The starting design is an antibody Fv that sits with both chains against its target, a ferrous iron transporter FeoA-like domain-containing protein from Planctomycetota. All structures and outcomes here are computed, and none is measured. Residues are numbered sequentially along each chain, rather than by an antibody scheme.

Target: MNGTGDGTRIPLTQLLRGQRAVIDAESLTTLSEADRGLLRAMGVHESCELKVCKAGAPCIIEVERTRVGLCGSVASKVLVKPCDGCPAA

Starting design: VH: EVQLQQSGPELVKPGASVKMSCKASGYNFLRGNMHWVKQKPGQGLEWIGYIFPGSGYTKYNEKFKGKATLTSDKSSSTAYMELSSLASEDSAVYYCARFALRRGKAYWGQGTLVTVSA VL: NIMMTQSPSSLAVSAGEKVTMSCKSSQSLFFSTLKIHELAWYQQKPGQSPKLLIYWASNRASGVPDRFTGSGSGTDFTLTISSVQAEDLAVYYCHQDHRLHTFGGGTKLEIK

The two are predicted to dock like this:
């Protein structure tokens, strides 16, 4: 399966600093159980809206006021739908 | 207020290329995708692709790969589409659009008419 | 590739009548993260650019009259105009943004 998006879903690593996005829940099913478990333990789950604090790989995202660092191998497999025109926080 | 202002109509010969523009204002150009949509006279809407100006990332409808090339200029907040090897089936109105559907908004330019005529 | 089929291709009604039109997708448009369907409806009046009417299948965009109602789920969606006005003369398009982008073929509404 894949960390490759279809253009409306892109890897988290391709977001810019300050962008907001919503995690594509279907992409999380392609992660290992270990990676899914770590994401849940850090408060990252399929209903999360996130903001990019540091772009790239590794990246730092903010989920519900908590900052989470993700290594490139995990972040590239997490697909997101960018939140074009999202409300200000 | 978000505005998308497109370049004027083009009359071109078969085999030529055309490059049209879409100047954006009223939002952060670098953080929104710019879409392009084709509409042949009296026909429906067909999605061509988008560009994300912040990174230059593009995605195309497979049908338009090799036909359309999407670019942007960050400093002028302008997106461009170039159509190559023009033929009669390329005669259409071409729209740029910003889809911010999670905010319940969609913005369309006024369209650029391309007429391919011998 | 998600295909979008609209029906009917055209219809004509008298002002004040109720209109329904259908949009069907070849795959579910449900986005489980937000628990919404990624289906929009646009109105395109003659000589104009499209205008957003409905997003997420059932939400009216700002400024859209409440006679316009979107409904449906999964693969089957409906736009209803409860009491058609003369100014509703247009072609109506559905649009999915679940996987890339696809527009339906349109439904042309004429007012007798």
């Amino acid at each position: 399966m894949n960390g490759t998006g279809d253009g409306t879903r892109i890897p988290l690593t391709q977001l810019l600093r300050g962008q907001r996005a919503v995690i594509d829940a279907e992409s999380l099913t392609t992660l290992s159980e270990a990676d899914r478990g770590l994401l849940r333990a850090m408060g990252v789950h399929e209903s999360c809206e996130l903001k990019v604090c540091k772009a790239g790989a590794p990246c730092i995202i903010e989920v519900e006021r908590t900052r989470v660092g993700l290594c490139g191998s995990v972040a590239s497999k997490v697909l997101v739908k960018p939140c074009d025109g999202c409300p200000a926080a | 207020e978000v505005q998308l202002q497109q370049s004027g109509p083009e009359l071109v010969k078969p085999g030529a290329s055309v490059k049209m523009s879409c100047k954006a204002s009223g939002y952060n150009f670098l953080r929104g995708n710019m879409h392009w949509v084709k509409q042949k006279p009296g026909q429906g809407l067909e999605w061509i692709g988008y560009i994300f100006p912040g990174s230059g990332y593009t995605k195309y409808n497979e049908k338009f790969k090799g036909k359309a090339t999407l670019t942007s200029d960050k400093s002028s907040s302008t997106a461009y589409m170039e159509l190559s090897s023009l033929a009669s089936e390329d005669s259409a109105v071409y729209y740029c659009a910003r889809f911010a559907l999670r905010r319940g908004k969609a913005y369309w330019g006024q369209g650029t008419l391309v007429t391919v005529s011998a | 590739n998600i295909m979008m089929t609209q029906s009917p291709s055209s219809l004509a009604v008298s002002a004040g009548e109720k209109v329904t039109m259908s949009c069907k997708s070849s795959q579910s448009l449900f986005f489980s993260t937000l628990k919404i369907h990624e289906l929009a409806w646009y109105q395109q009046k003659p000589g104009q650019s499209p205008k957003l009417l409905i997003y997420w299948a059932s939400n009216r965009a700002s400024g859209v009259p409440d006679r316009f109602t979107g409904s449906g789920s999964g693969t089957d969606f409906t736009l209803t105009i409860s009491s058609v006005q003369a100014e509703d003369l247009a072609v109506y398009y559905c649009h999915q943004d679940h996987r890339l982008h696809t527009f339906g073929g349109g439904t042309k509404l004429e007012i007798k």

Heavy R31 and F52 lie over target L16, R17 and Q19, while CDR-H3 reaches target C83, D84 and G85. Light F31, T33 and L34 gather around target V22, and light E38 forms salt bridges with target R9 and K81.

Round 1 combines heavy L30->I with light L34->R. Heavy L30 grazes target L16, and light L34 rests on target V22. The pair leaves the predicted stickiness toward the target about the same. The isoleucine settles against L16 while the arginine only skims V22, so a small gain may offset a small loss.

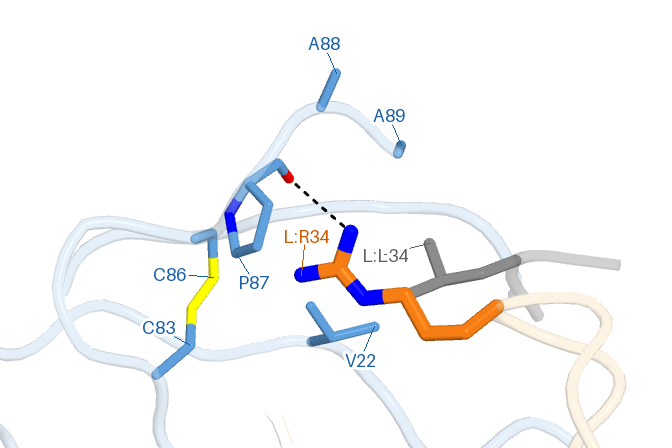
Light L34->R near target V22, C86 and P87, with the old side chain gray, the new one orange and target residues blue. In every panel, a dashed line is a polar contact in that particular model; the text goes by what most predictions agree on, which may be fewer bonds.

Round 2 tries heavy Y57->D and heavy R102->H. The tyrosine brushes target Q14, and the arginine leans on target C83. The variant's modelled grip is far looser than before. No reliable pose emerges, so contacts cannot explain the drop or assign it to either substitution.

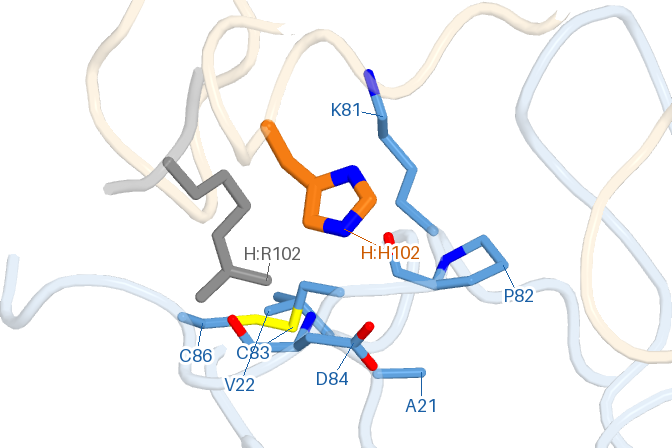
Heavy R102->H with target V22 and K81 to D84.

In round 3, heavy K59->Y replaces a lysine that just reaches target D6. The prediction is little effect on binding. The ring lies against target D6 and G7, and the pose shifts: heavy R102 gains hydrogen bonds to the target backbone, while heavy R31 leaves target Q19. These changes may roughly cancel.

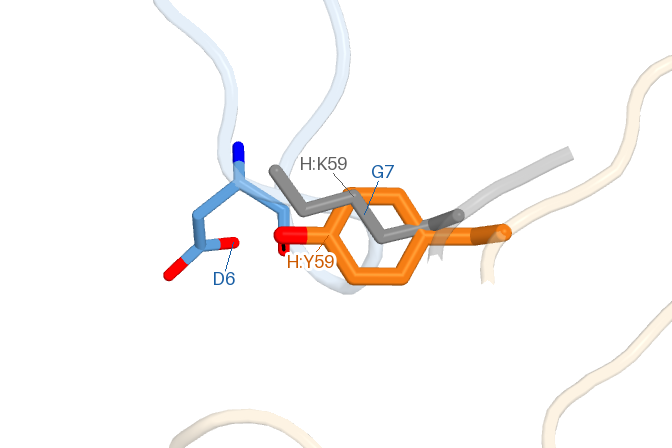
Heavy K59->Y beside target D6 and G7.

Round 4 makes light L100->T, at a leucine in faint contact with target D6 and G7. Computed binding is essentially unaffected. The threonine keeps no lasting contact, suggesting that the leucine contributes little.

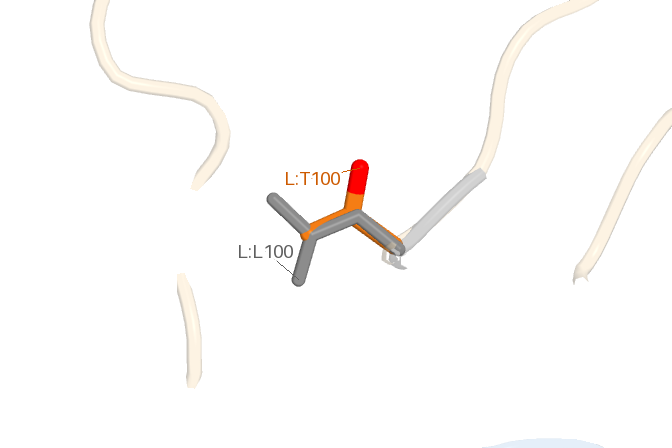
Light L100->T, with the old binder overlaid on the new pose and no target residue close enough to draw.

Round 5 shortens the same leucine with light L100->A and adds heavy F52->Y, at a ring resting on target L16 and Q19. Following both substitutions, the binder is expected to bind about as strongly as before. The tyrosine meets target I10 and hydrogen-bonds to Q19, apparently an even trade, while the alanine stays peripheral.

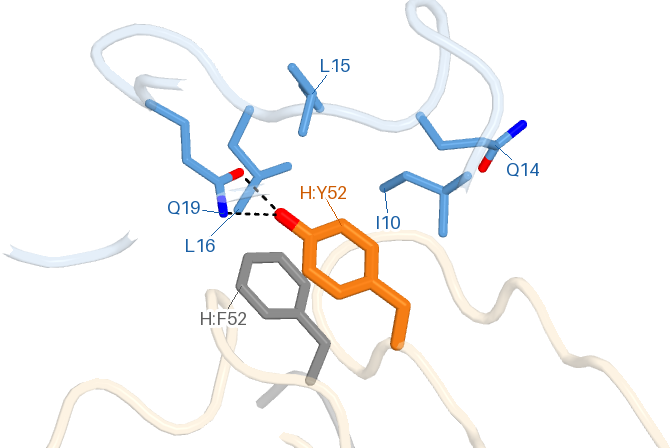
Heavy F52->Y among target I10, L16 and Q19.

Round 6 pairs heavy G32->P with light T33->N. The glycine has no stable target contact, but the threonine nestles against target V22 and S47 and hydrogen-bonds to the backbone of I23, A25 and E46. This variant is predicted to bind less tightly than the best design so far. Its pose is uncertain. Proline may strain CDR-H1, or asparagine may fit the threonine's niche poorly.

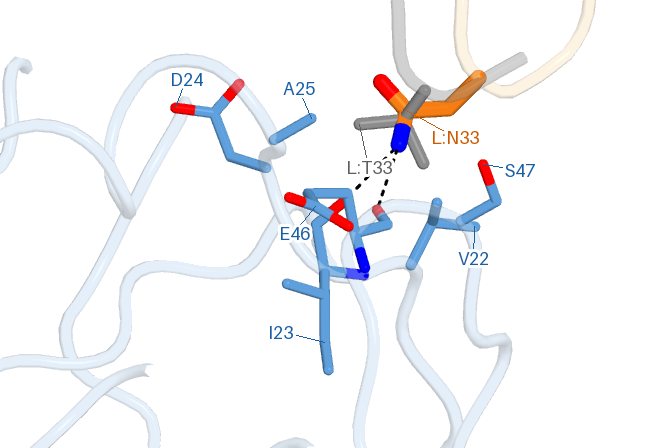
Light T33->N with target V22 to A25, E46 and S47.

Round 7 introduces heavy R31->N and light L34->I. The arginine hydrogen-bonds to the backbone of target R17 and lies along Q19, and the leucine covers target V22. Together they make the modelled binder less sticky. The asparagine bonds to Q19 and touches target D84, while the isoleucine draws back from V22. Since round 1 tolerates a weakened V22 contact, losing the arginine is the likelier cause, though it is not tested alone.

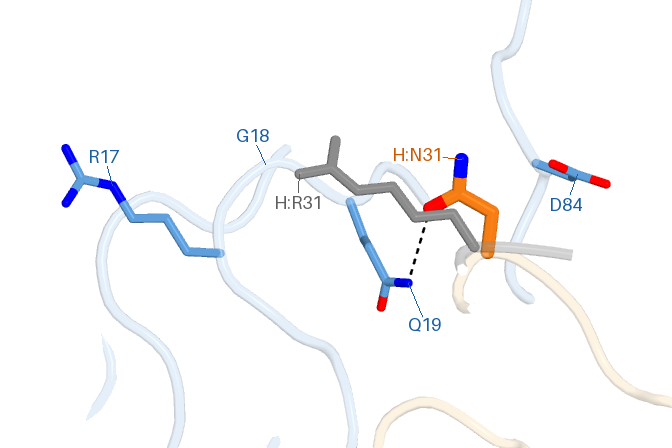
Heavy R31->N near target R17, Q19 and D84.

Round 8 makes heavy R102->F, at the arginine that leans on target C83. The predicted grip is far tighter, and this becomes the best design so far. The phenylalanine contacts target G5, G7, V22, K81 and C83, and its backbone hydrogen-bonds to that of G5. Heavy N33 also gains a backbone hydrogen bond to target D6, and heavy R31 a salt bridge with target D84. A flat, nonpolar ring probably suits the exposed glycine backbone and the aliphatic stem of K81 better than a flexible cation does.

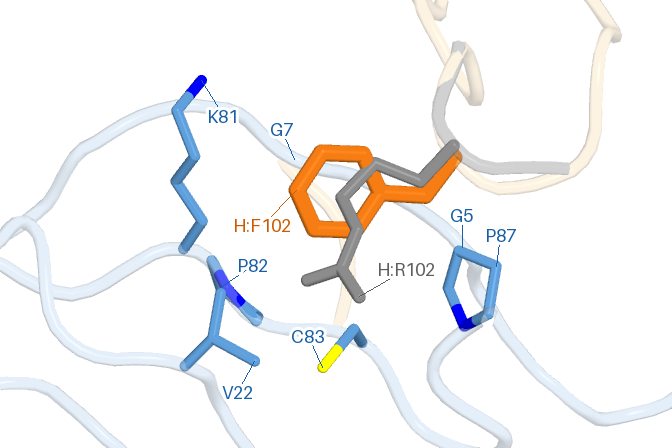
Heavy R102->F among target G5, G7, V22, K81 and C83, with the old binder overlaid on the new pose.

In round 9, heavy Y50->F removes the hydroxyl from a residue that now covers target T8 and I10 and hydrogen-bonds to the backbone of R9. The computed effect on binding is negligible. The bond disappears but both ring contacts remain, so the hydroxyl seems dispensable.

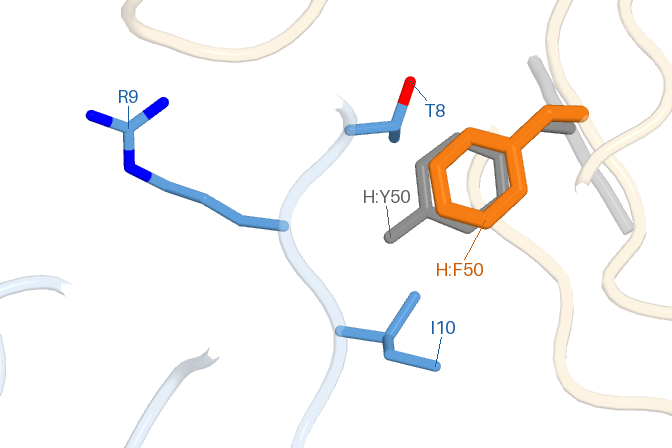
Heavy Y50->F beside target T8, R9 and I10.

Round 10 combines heavy S55->Y, at a serine hydrogen-bonded to target Q14, with heavy F102->Q, at the ring between target G5 and K81. The prediction is a large loss for binding. The tyrosine lies on target Q14 and L16 without the hydrogen bond, and the glutamine makes only glancing contacts and loses the bond to G5. Given round 8, the missing ring is a likely cause, although the bulkier residue at heavy 55 may contribute.

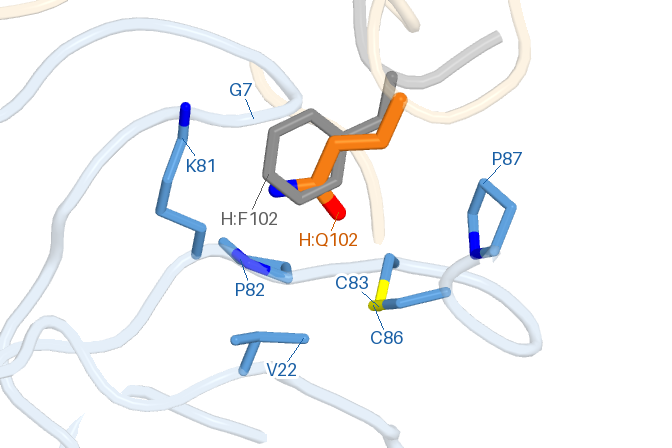
Heavy F102->Q near target G7, K81 and C83.

Round 11 makes heavy Y57->G, at a tyrosine now lying against target P11 and Q14. The binder is then expected to bind much more weakly. Glycine hardly reaches Q14, and heavy S55 loses its hydrogen bond to that residue. The ring probably both covers the proline and steadies CDR-H2. Its removal may also have contributed in round 2.

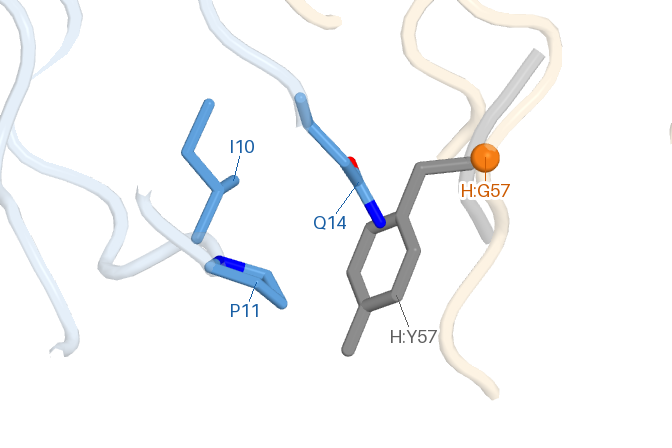
Heavy Y57->G beside target I10, P11 and Q14.

Round 12 brings heavy N33->I and light S32->K. The asparagine contacts target D6 and T8, hydrogen-bonding to D6 through both side chain and backbone, while the serine skims target A25. The variant is predicted to bind more tightly and becomes the best design so far. The isoleucine keeps the backbone bond and the packing, and the lysine just reaches target E46. Nonpolar cover for T8 or a mild attraction to E46 could help, but the two are not separated.

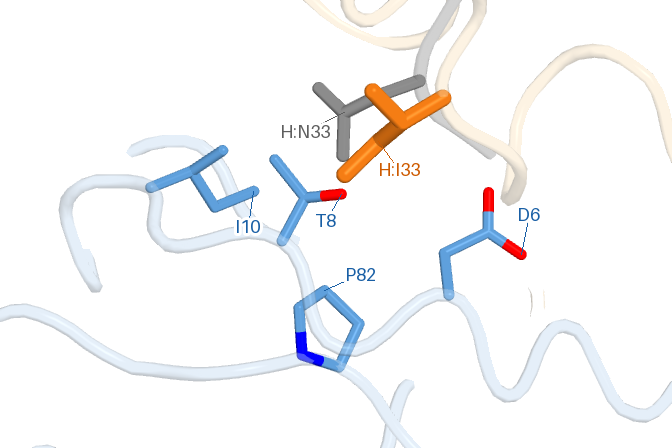
Heavy N33->I with target D6, T8, I10 and P82.

In round 13, light R99->K alters an arginine that forms salt bridges with target D24 and E26 but sits near the positive target R9. Modelled stickiness stays about the same. The lysine keeps only the E26 bridge and avoids R9, so reduced repulsion may balance reduced attraction.

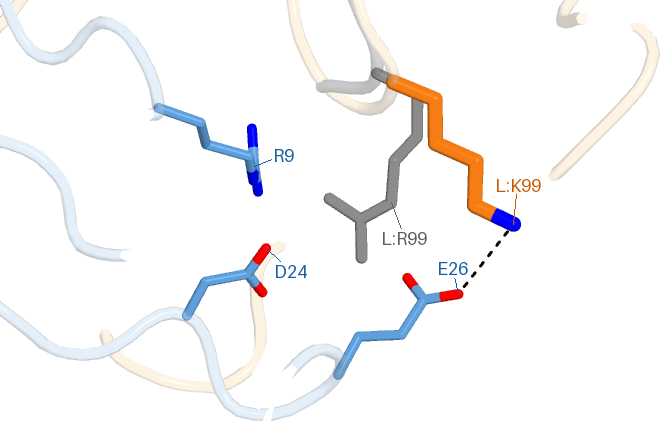
Light R99->K near target R9, D24 and E26.

Round 14 replaces that arginine by light R99->P and adds light D97->T, at an aspartate whose backbone hydrogen-bonds to target R9. The computed grip is tighter, and both substitutions carry forward in the best design so far. The new residues touch the target only lightly, and light H98 gains a hydrogen bond to target K81. Several polar links are lost, including the bridge from light E38 to R9, so contacts alone explain the gain poorly. The pair may hold CDR-L3 in a more suitable shape.

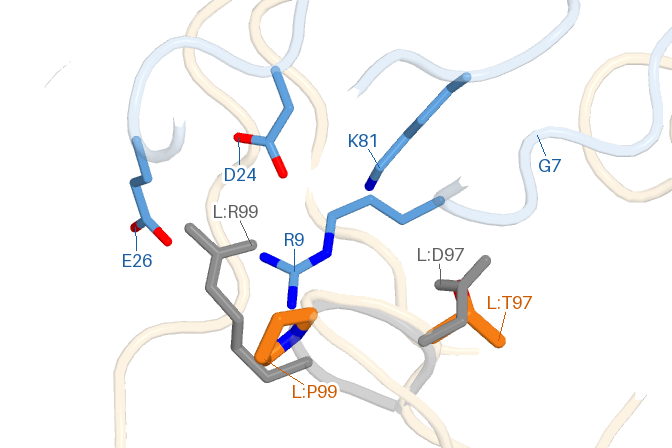
Light R99->P and D97->T with target R9, D24, E26 and K81.

Round 15 tries light F31->L and light P99->Q. The phenylalanine spans target V22, D24 and K81, and the proline grazes target R9. The pair is predicted to reduce binding sharply. The leucine retains only a trace of the K81 contact, the glutamine stays marginal, and heavy F102 also leaves K81. The light-chain ring may support this shared patch, though losing the proline could matter too.

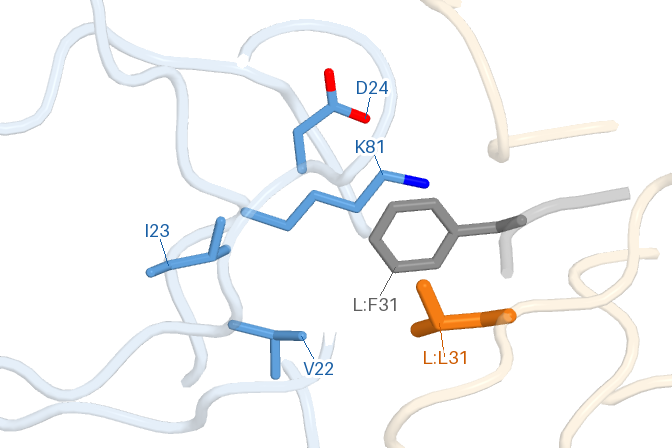
Light F31->L beside target V22, D24 and K81.

Round 16 makes heavy Y27->D, at a position with no persistent target contact. Expected binding hardly changes. The aspartate likewise stays clear of the target, which probably explains the tolerance, although heavy I33 and R98 lose their polar links to target D6.

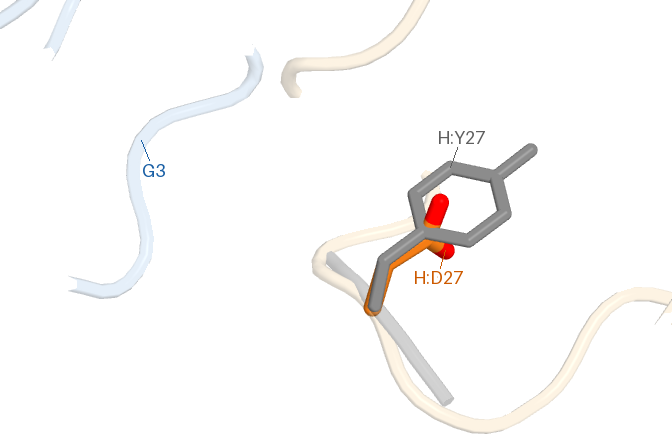
Heavy Y27->D with target G3.

Round 17 pairs heavy F52->L, at the ring on target I10 and L16, with heavy F99->K, at one that brushes target D6. Following these substitutions, the modelled binder binds far more weakly. The leucine keeps I10 but trades L16 for target Q14, and heavy S55 and Y57 lose packing. The lysine forms a salt bridge with D6, yet this may not repay the cost of a partly buried charge or the loss of either ring.

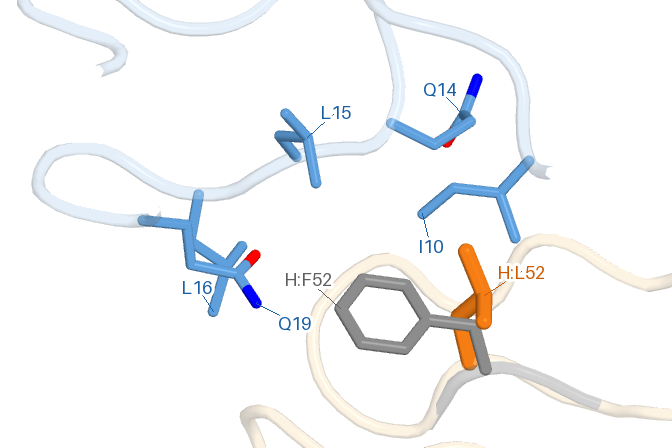
Heavy F52->L among target I10, Q14 and L16.

Round 18 combines heavy F102->Y with heavy R103->K. The phenylalanine contacts target G5, G7, K81 and C83, and the arginine lies on G5 and hydrogen-bonds to the backbone of target D84. The variant is predicted to bind about as tightly as the best design so far. The tyrosine preserves the ring's contacts, while the lysine bonds to the backbone of target G3 instead. Both substitutions seem to conserve the chemistry that matters.

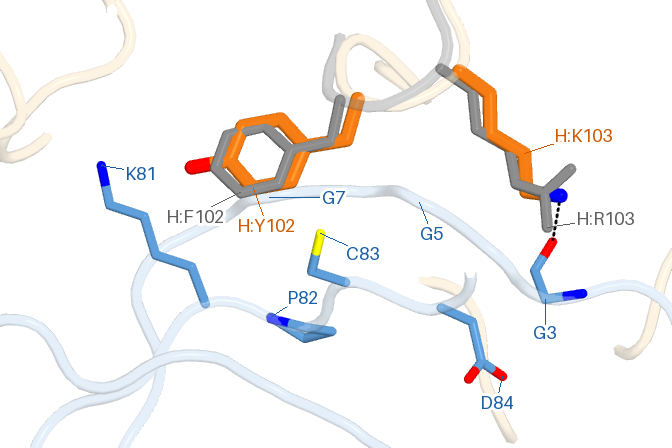
Heavy F102->Y and R103->K with target G3, G5, K81, C83 and D84.

The best design overall is that of round 14, carrying heavy N33->I and R102->F with light S32->K, D97->T and R99->P. Its predicted binding is far stronger than the starting design's, and its interface is modelled with confidence.

Final design: VH: EVQLQQSGPELVKPGASVKMSCKASGYNFLRGIMHWVKQKPGQGLEWIGYIFPGSGYTKYNEKFKGKATLTSDKSSSTAYMELSSLASEDSAVYYCARFALFRGKAYWGQGTLVTVSA VL: NIMMTQSPSSLAVSAGEKVTMSCKSSQSLFFKTLKIHELAWYQQKPGQSPKLLIYWASNRASGVPDRFTGSGSGTDFTLTISSVQAEDLAVYYCHQTHPLHTFGGGTKLEIK

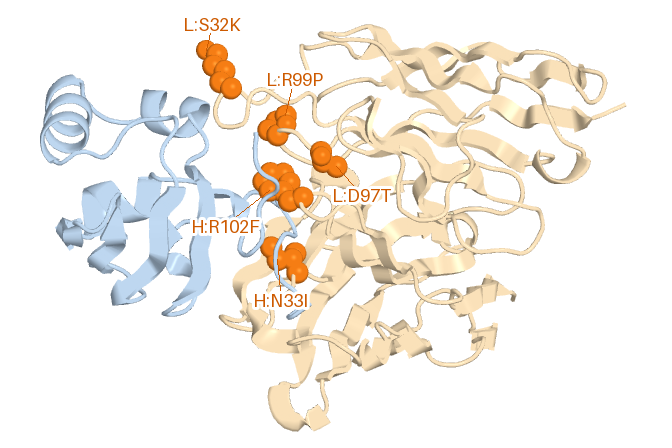
The final complex, with the target pale blue, the binder pale orange and side chains that differ from the start as orange spheres.

For this target, the predictions favor aromatic rings on three patches. The clearest cases are phenylalanine, or tyrosine, at heavy 102 against target G5, G7, K81 and C83, and tyrosine at heavy 57 over target I10, P11 and Q14. Paired substitutions also support rings at heavy 52, near target I10 and L16, and light 31, across target V22, D24 and K81. At heavy 50, either ring serves.

On similarly paired evidence, the predictions favor retaining heavy R31 and light T33, which hydrogen-bond to the target backbone, and adopting heavy I33 with light K32, and light T97 with P99. Heavy 27 and light 100 tolerate the changes tried. The substitutions to avoid are those that replace the main rings with smaller or non-aromatic side chains, and an added salt bridge should not be counted on to make up the loss.